How does a small protein grip a beta sheet whose face mixes aromatic and aliphatic side chains with acids, bases and amides? It can pair backbone with an exposed strand, but it must also cover greasy surface without leaving nearby charges unpartnered. That is the problem posed by a DUF481 domain-containing protein from an unclassified member of candidate division Zixibacteria.

Target sequence: MSKLQAISLTLLLLWALSLQAGELDFQQITNEISVYQNLFDDGGDAGQTLQIVSINSVKILTWFNVEFTYDFNRDLARKGKDDYYYELGVVKPVWRKISLNYQRVDGTFLEKPFNQIGVRYSF

Starting binder: MKRLYDIIVLRLRRLPDGSSILDILMAPVYGDEDEVDSAPRAYRRRARRNNELVVVFVIPRDEDE

Co-folded model of the target and the binder:
């Protein structure tokens, strides 16, 4: 199983658990699976796309949140490559509305993964 | 030509509960212009899908004096 396949399965399982259990201490921002039939302006068949979008935050006690973003697209007509993008991050509240923010970013449009640090202001 | 860049991201996101967050993120990235420009494209693509406002700066760093 490729790393990409494992990530996709994990996200689908987490999404399914969040729908059923409701007792996990996390906040869903977006979790969607879509299949598109694409059409040209004249109504002609332009292929099909499978899309997964997942953005979630899991609160770990009162210490910090783990945030995960995943965006996946597959051309079901097999005319293109799979396309993915993810962010895996940790957000640590430090004072009032300010948090420290770290995230690791990777995806098919990136030549290499990179790490970001910064701050978050909540309002 | 490869060099060191700073990628700075300002990202405003509206959460489902109606609140908002502003992220200010920075990453140093070593590479040529094409390699580094892949990051702004990724952020902008994500922003279109997630109804986010994002501004990305790619700033070459004066590392060698």
């Amino acid at each position: 199983m490729s790393k990409l396949q494992a990530i996709s399965l994990t996200l689908l399982l987490l999404w399914a658990l969040s729908l059923q259990a409701g007792e996990l201490d996390f906040q869903q921002i977006t979790n969607e699976i879509s299949v598109y039939q694409n059409l040209f302006d004249d109504g002609g068949d332009a292929g099909q796309t499978l899309q997964i979008v997942s953005i979630n935050s899991v609160k770990i006690l009162t210490w910090f949140n783990v945030e995960f973003t995943y965006d996946f697209n597959r051309d079901l007509a097999r005319k293109g490559k799979d396309d993915y993008y993810y962010e895996l991050g940790v957000v640590k509240p430090v004072w009032r509305k300010i948090s420290l923010n770290y995230q690791r970013v990777d995806g098919t449009f990136l030549e290499k993964p990179f790490n970001q640090i910064g701050v978050r202001y909540s309002f | 030509m490869k060099r060191l860049y700073d990628i700075i991201v300002l990202r405003l996101r509206r959460l489902p509960d109606g609140s908002s967050i502003l992220d200010i993120l920075m990453a140093p990235v070593y590479g040529d212009e094409d390699e580094v420009d892949s990051a702004p494209r990724a952020y902008r693509r994500r922003a279109r899908r997630n109804n986010e406002l994002v501004v990305v700066f790619v700033i070459p760093r004066d590392e060698d004096e």

Every structure here is predicted, and every effect on binding is computed from the modelled interface rather than measured.

The second strand of this 65-residue binder pairs with target Ile117, Val119, Tyr121 and Phe123, while its helix lies across the sheet. Each candidate makes substitutions in the incumbent, the best binder so far.

Q: What happens with isoleucine in place of Ala39 and arginine in place of Asn50? Both sit in the helix, against target Phe114 and Ile55 respectively.

A: The pair is predicted to boost binding, and this candidate becomes the incumbent. Ile39 touches target Leu110 as well as Phe114, while Arg50 and binder Arg46 form salt bridges with target Asp71. Added hydrophobic cover and charge pairing may outweigh contacts lost elsewhere, but neither substitution can be credited alone.

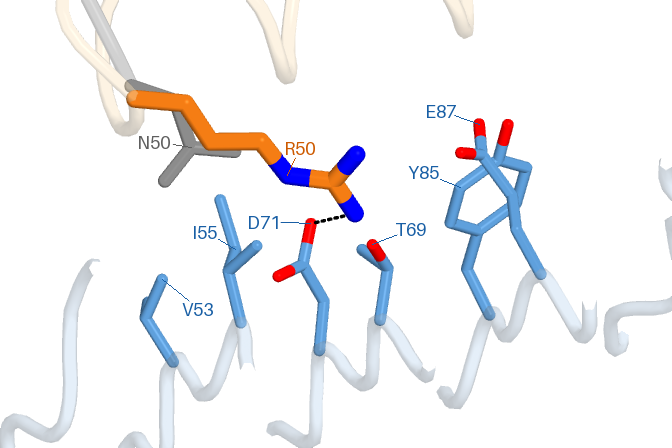
Arginine (orange) in place of Asn50 (gray), with target residues including Ile55, Asp71 and Glu87 in blue. Each close-up shows one of several predicted models, with close polar atoms joined by dashes; some don't hold up in repeat predictions, and the text doesn't count them.

Q: Ala42, on the helix, rests against target Phe109. What does isoleucine in its place do?

A: Predicted binding holds level, and the incumbent stays. Ile42 reaches target Tyr85 as well as Phe109, so there seems to be room for bulk but little reward.

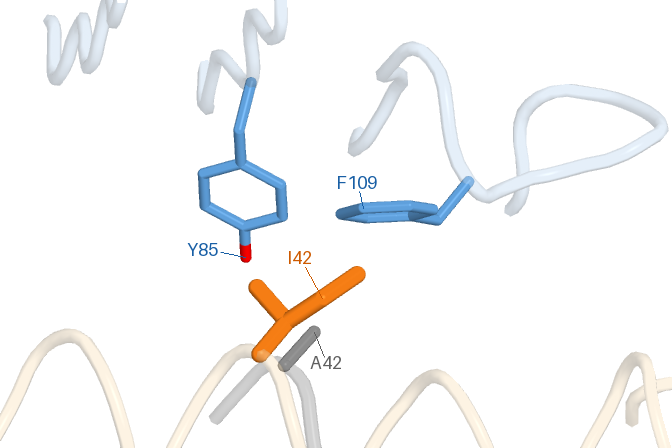
Isoleucine in place of Ala42, with target Tyr85 and Phe109.

Q: How about leucine in place of Arg45, a helix residue that pairs with target Asp83?

A: No real change is predicted, so Arg45 remains. Leucine finds no steady partner, which suggests that the lost salt bridge is worth little, perhaps because water competes for both charges.

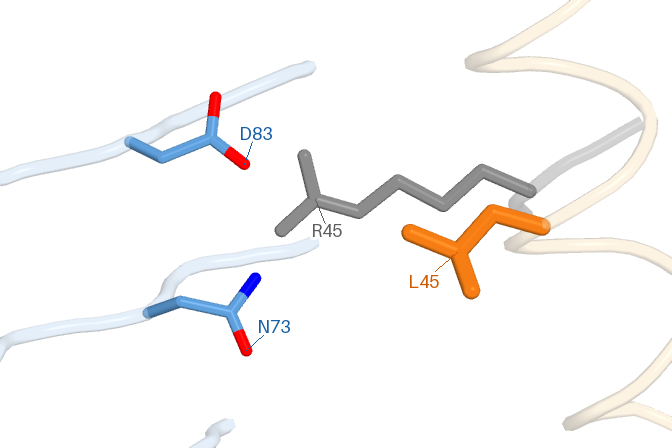
Leucine in place of Arg45, with target Asn73 and Asp83.

Q: What follows from aspartate in place of Glu52, a loop residue with no lasting target contact?

A: The candidate is expected to bind like the incumbent and is set aside. The shorter acid keeps the charge and likewise stays off the target.

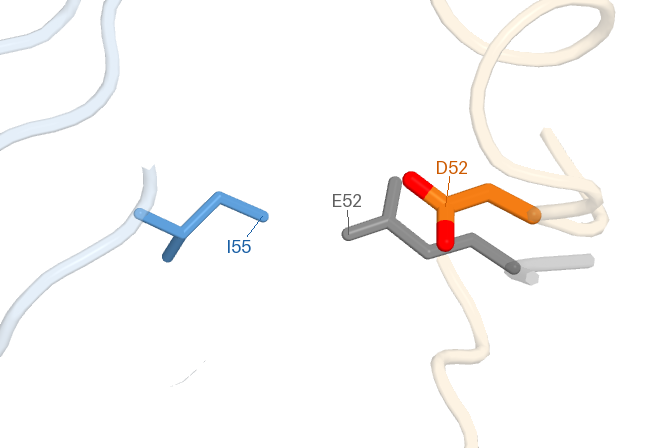
Aspartate in place of Glu52, with target Ile55.

Q: Ser38, in the helix, only grazes target Phe109 and Leu110. What if asparagine takes its place?

A: Modelled binding is about the same, so serine stays. Asn38 lies against target Phe109 and hydrogen-bonds to its backbone, a gain that may merely repay the cost of shedding water.

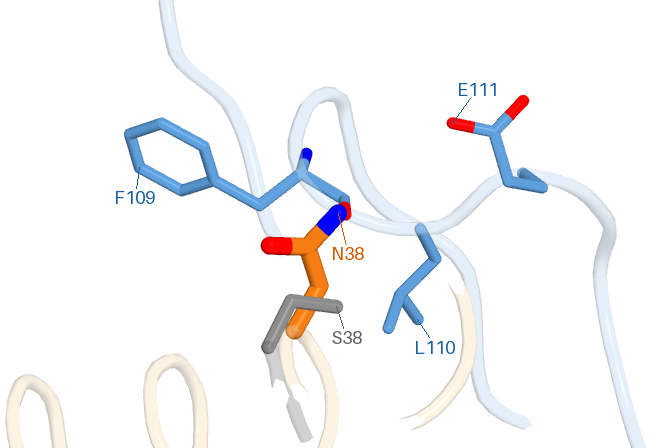
Asparagine in place of Ser38, with target Phe109, Leu110 and Glu111.

Q: What about tyrosine in place of Pro16, together with arginine in place of Glu35? The loop proline touches target Ile29, and the helix glutamate touches target Glu111.

A: This is predicted to diminish binding greatly, and the candidate is dropped. The binder can no longer be placed reliably, so contacts offer no explanation. Losing proline's rigidity might unsettle the loop, but either substitution could be responsible.

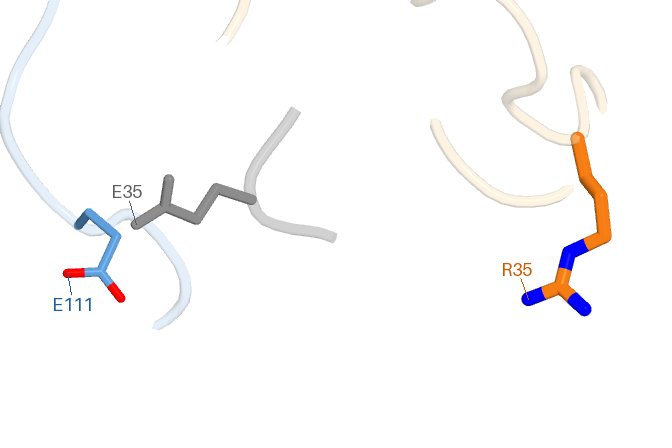
Arginine in place of Glu35, overlaid on the earlier design's pose beside target Glu111.

Q: How does the binder fare with phenylalanine in place of Leu25 and alanine in place of Arg46? Leu25, on the second strand, covers target Asn101, Gln103 and Gln116. Arg46, on the helix, pairs with target Asp71 and leans on Tyr85.

A: Together they leave predicted binding much as it is, and the incumbent stands. Phe25 covers the same amides. Ala46 keeps the Tyr85 contact without the salt bridge, and binder Arg50 gains a hydrogen bond to target Thr69. Both substitutions could be neutral, or their effects could cancel.

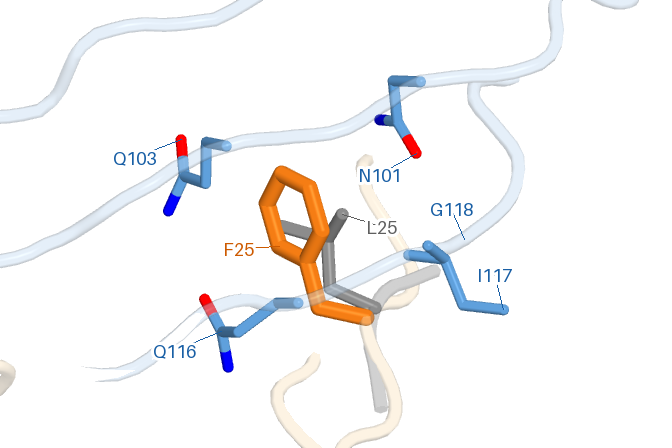
Phenylalanine in place of Leu25, with target residues including Asn101, Gln103 and Gln116.

Q: What comes of glutamine in place of Asp23, with leucine in place of Arg49? Asp23, on the second strand, hydrogen-bonds to target Asn101 and forms a salt bridge with Arg120. Arg49, on the helix, just brushes target Asn73.

A: The combination is predicted to diminish binding and is discarded. Gln23 keeps the hydrogen bond but loses the salt bridge, and Leu49 skims target Gln51 and Asn73. Binder Arg11, Ile21 and Ile24 also lose contacts. The missing negative charge is a plausible cause, though this pair cannot isolate it.

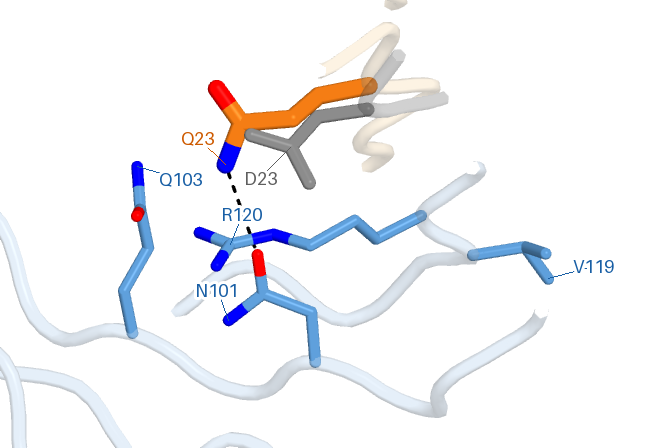
Glutamine in place of Asp23, with target Asn101, Gln103, Val119 and Arg120.

Q: And tyrosine in place of Glu35, the helix residue lying against target Glu111?

A: The prediction hardly moves, so Glu35 is retained. Tyr35 touches target Leu110 and Glu111 and hydrogen-bonds to the backbone of Lys112. The acid appears dispensable, yet the added contacts bring no evident gain.

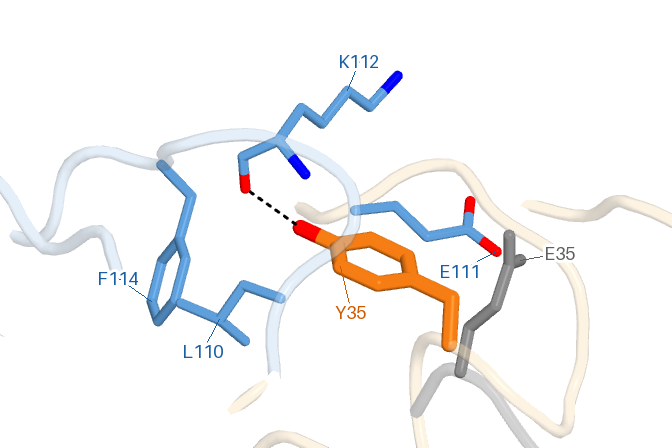
Tyrosine in place of Glu35, with target Leu110, Glu111, Lys112 and Phe114.

Q: Ile24, on the second strand, meets target Val119 through both backbone and side chain. What does methionine in its place do?

A: Computed binding is essentially unchanged, and isoleucine stays. Met24 loses the packing but preserves the backbone hydrogen bond, which may be what matters most here.

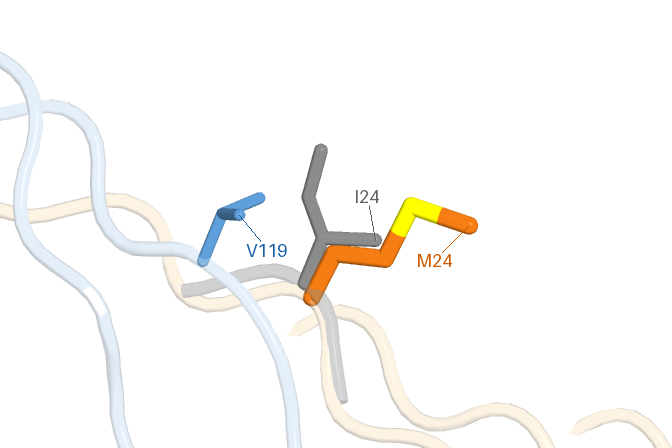
Methionine in place of Ile24, with target Val119.

Q: What of serine in place of Asp23, the strand partner of target Asn101 and Arg120?

A: Serine is predicted to diminish binding, so the aspartate remains. Ser23 scarcely reaches target Val119 and Arg120, and binder Arg11, Ile21 and Ile24 again lose contacts. Both neutral replacements show this pattern, suggesting that the salt bridge helps seat the binder's strands.

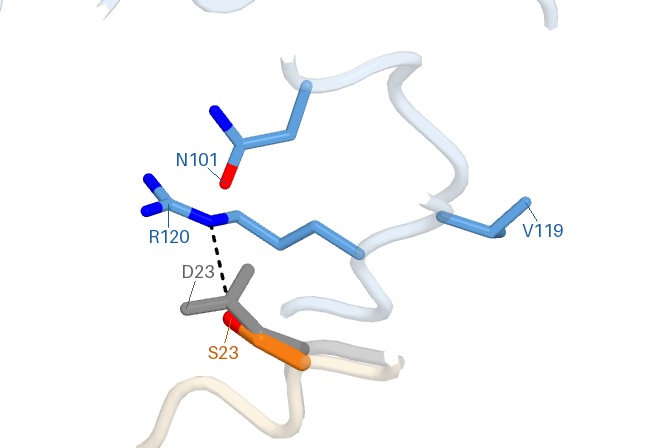
Serine in place of Asp23, with target Asn101, Val119 and Arg120.

Q: What results from glutamate in place of Tyr30 and glutamine in place of Glu65? Tyr30, on the second strand, lightly touches target Lys112, while the terminal Glu65 has no steady partner.

A: Neither a gain nor a loss is predicted, and neither substitution is kept. Glu30 stays at the fringe of Lys112 and Gln65 remains free. Opposite charges apparently need more than loose proximity to help.

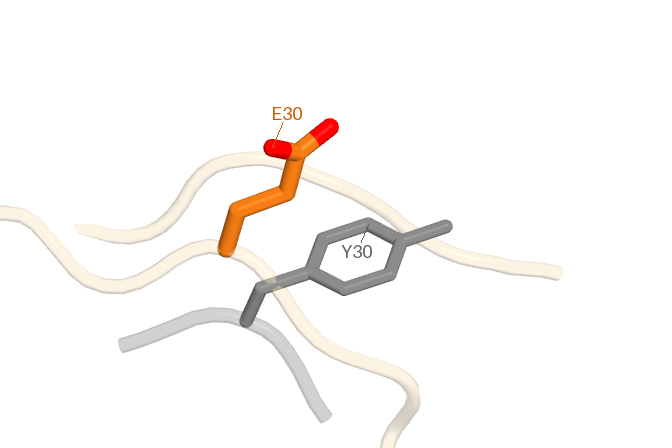
Glutamate in place of Tyr30, with no target residue near enough to draw.

Q: What happens with alanine in place of Arg49, whose contact from the helix to target Asn73 is faint?

A: Expected binding stays about level, and the incumbent holds. Ala49 only grazes target Val53, so one marginal contact seems to replace another.

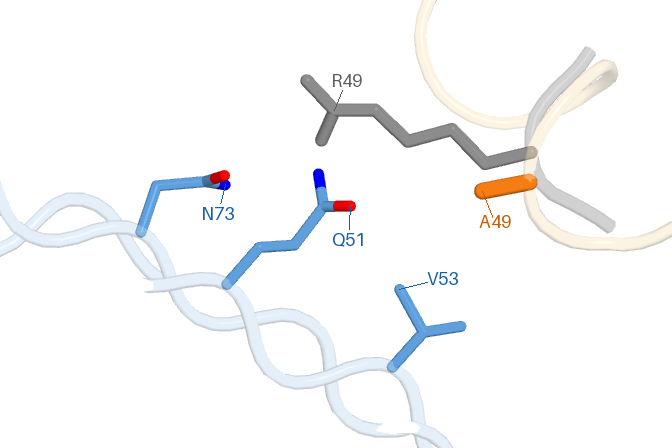
Alanine in place of Arg49, with target Gln51, Val53 and Asn73.

Q: What does alanine in place of Arg46 do alone? This helix arginine bridges to target Asp71 and rests on Tyr85.

A: It is predicted to boost binding, giving a new incumbent. Ala46 still touches Tyr85, binder Arg49 settles against target Asp71 and Asn73, and binder Arg50 hydrogen-bonds to target Thr69. Removing a long cation probably relieves crowding among the arginines. In hindsight, Phe25 may offset this benefit in the earlier pair.

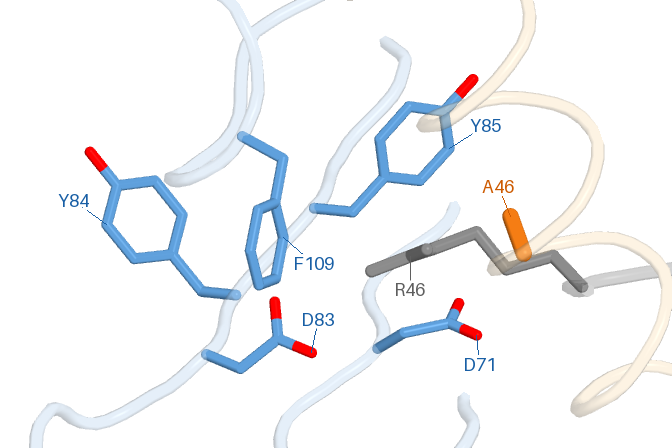
Alanine in place of Arg46, with target residues including Asp71, Asp83 and Tyr85.

Q: How about isoleucine in place of Tyr43? This helix tyrosine hydrogen-bonds to target Gln103 and Gln116 and presses against Phe114 and Gln116.

A: The substitution is predicted to boost binding and is carried forward. Ile43 makes only glancing contact with target Tyr85, Phe114 and Gln116, which does not explain the gain. Elsewhere, binder Arg13 gains a salt bridge to target Glu67 and binder Ala27 meets Phe114, while binder Leu25 leaves Gln103. Removing the ring may let the binder settle differently.

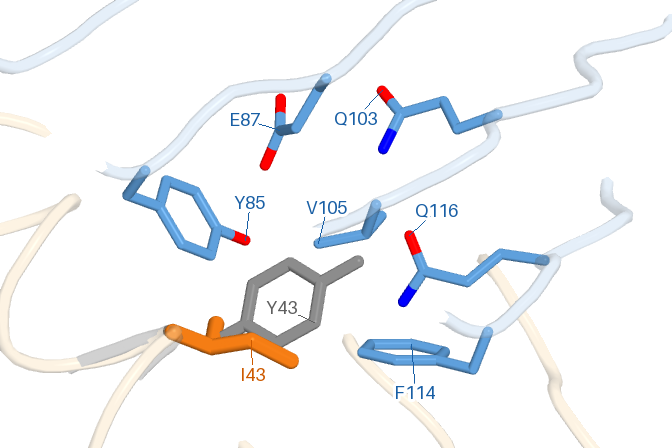
Isoleucine in place of Tyr43, with target residues including Gln103, Phe114 and Gln116.

Q: What follows from valine in place of Ala46, which touches target Tyr85 from the helix?

A: Binding is predicted to stay much the same, so alanine is kept. Val46 reaches target Asp71 as well as Tyr85, but binder Arg49 and Arg50 lose packing against those residues, apparently an even trade.

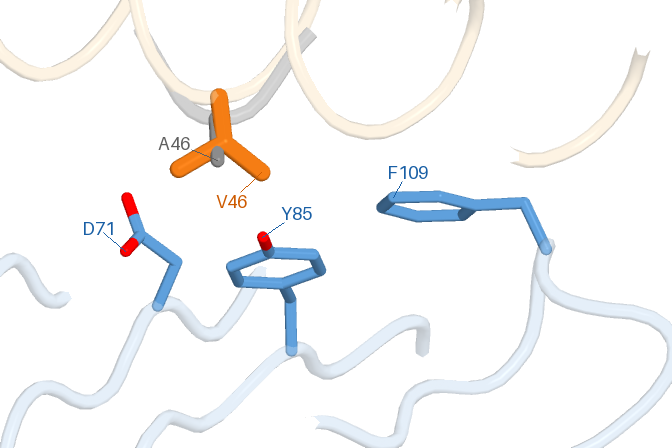
Valine in place of Ala46, with target Asp71, Tyr85 and Phe109.

The best design overall carries isoleucine in place of both Ala39 and Tyr43, alanine in place of Arg46 and arginine in place of Asn50. Together these are predicted to boost binding greatly over the start, with a confidently modelled interface.

Final binder: MKRLYDIIVLRLRRLPDGSSILDILMAPVYGDEDEVDSIPRAIRRAARRRNELVVVFVIPRDEDE

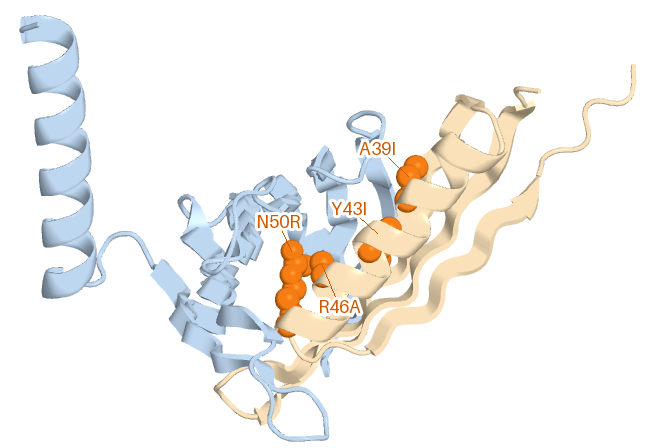
The final complex, with the target pale blue, the binder pale orange and side chains that differ from the start as orange spheres.

For this target, the predictions favor a binder strand whose positions 20, 22, 24 and 26 pair backbone with the target's edge, with aspartate at 23 facing target Arg120. They favor arginines that reach target acids: binder Arg11 to Glu87, Arg13 to Glu67, and Arg50 to Asp71 and Glu87. On the helix, the preferred pattern is isoleucine at 39 over target Leu110 and Phe114, though it is tested only alongside Arg50, isoleucine rather than tyrosine at 43, and a compact nonpolar residue at 46.

They disfavor losing the acid at 23, crowding Arg50 with another arginine at 46, and combining tyrosine at 16 with arginine at 35. Extra contacts at binder positions 35, 38 and 42 bring no predicted gain, so how the whole binder sits seems to matter more than how much each side chain touches.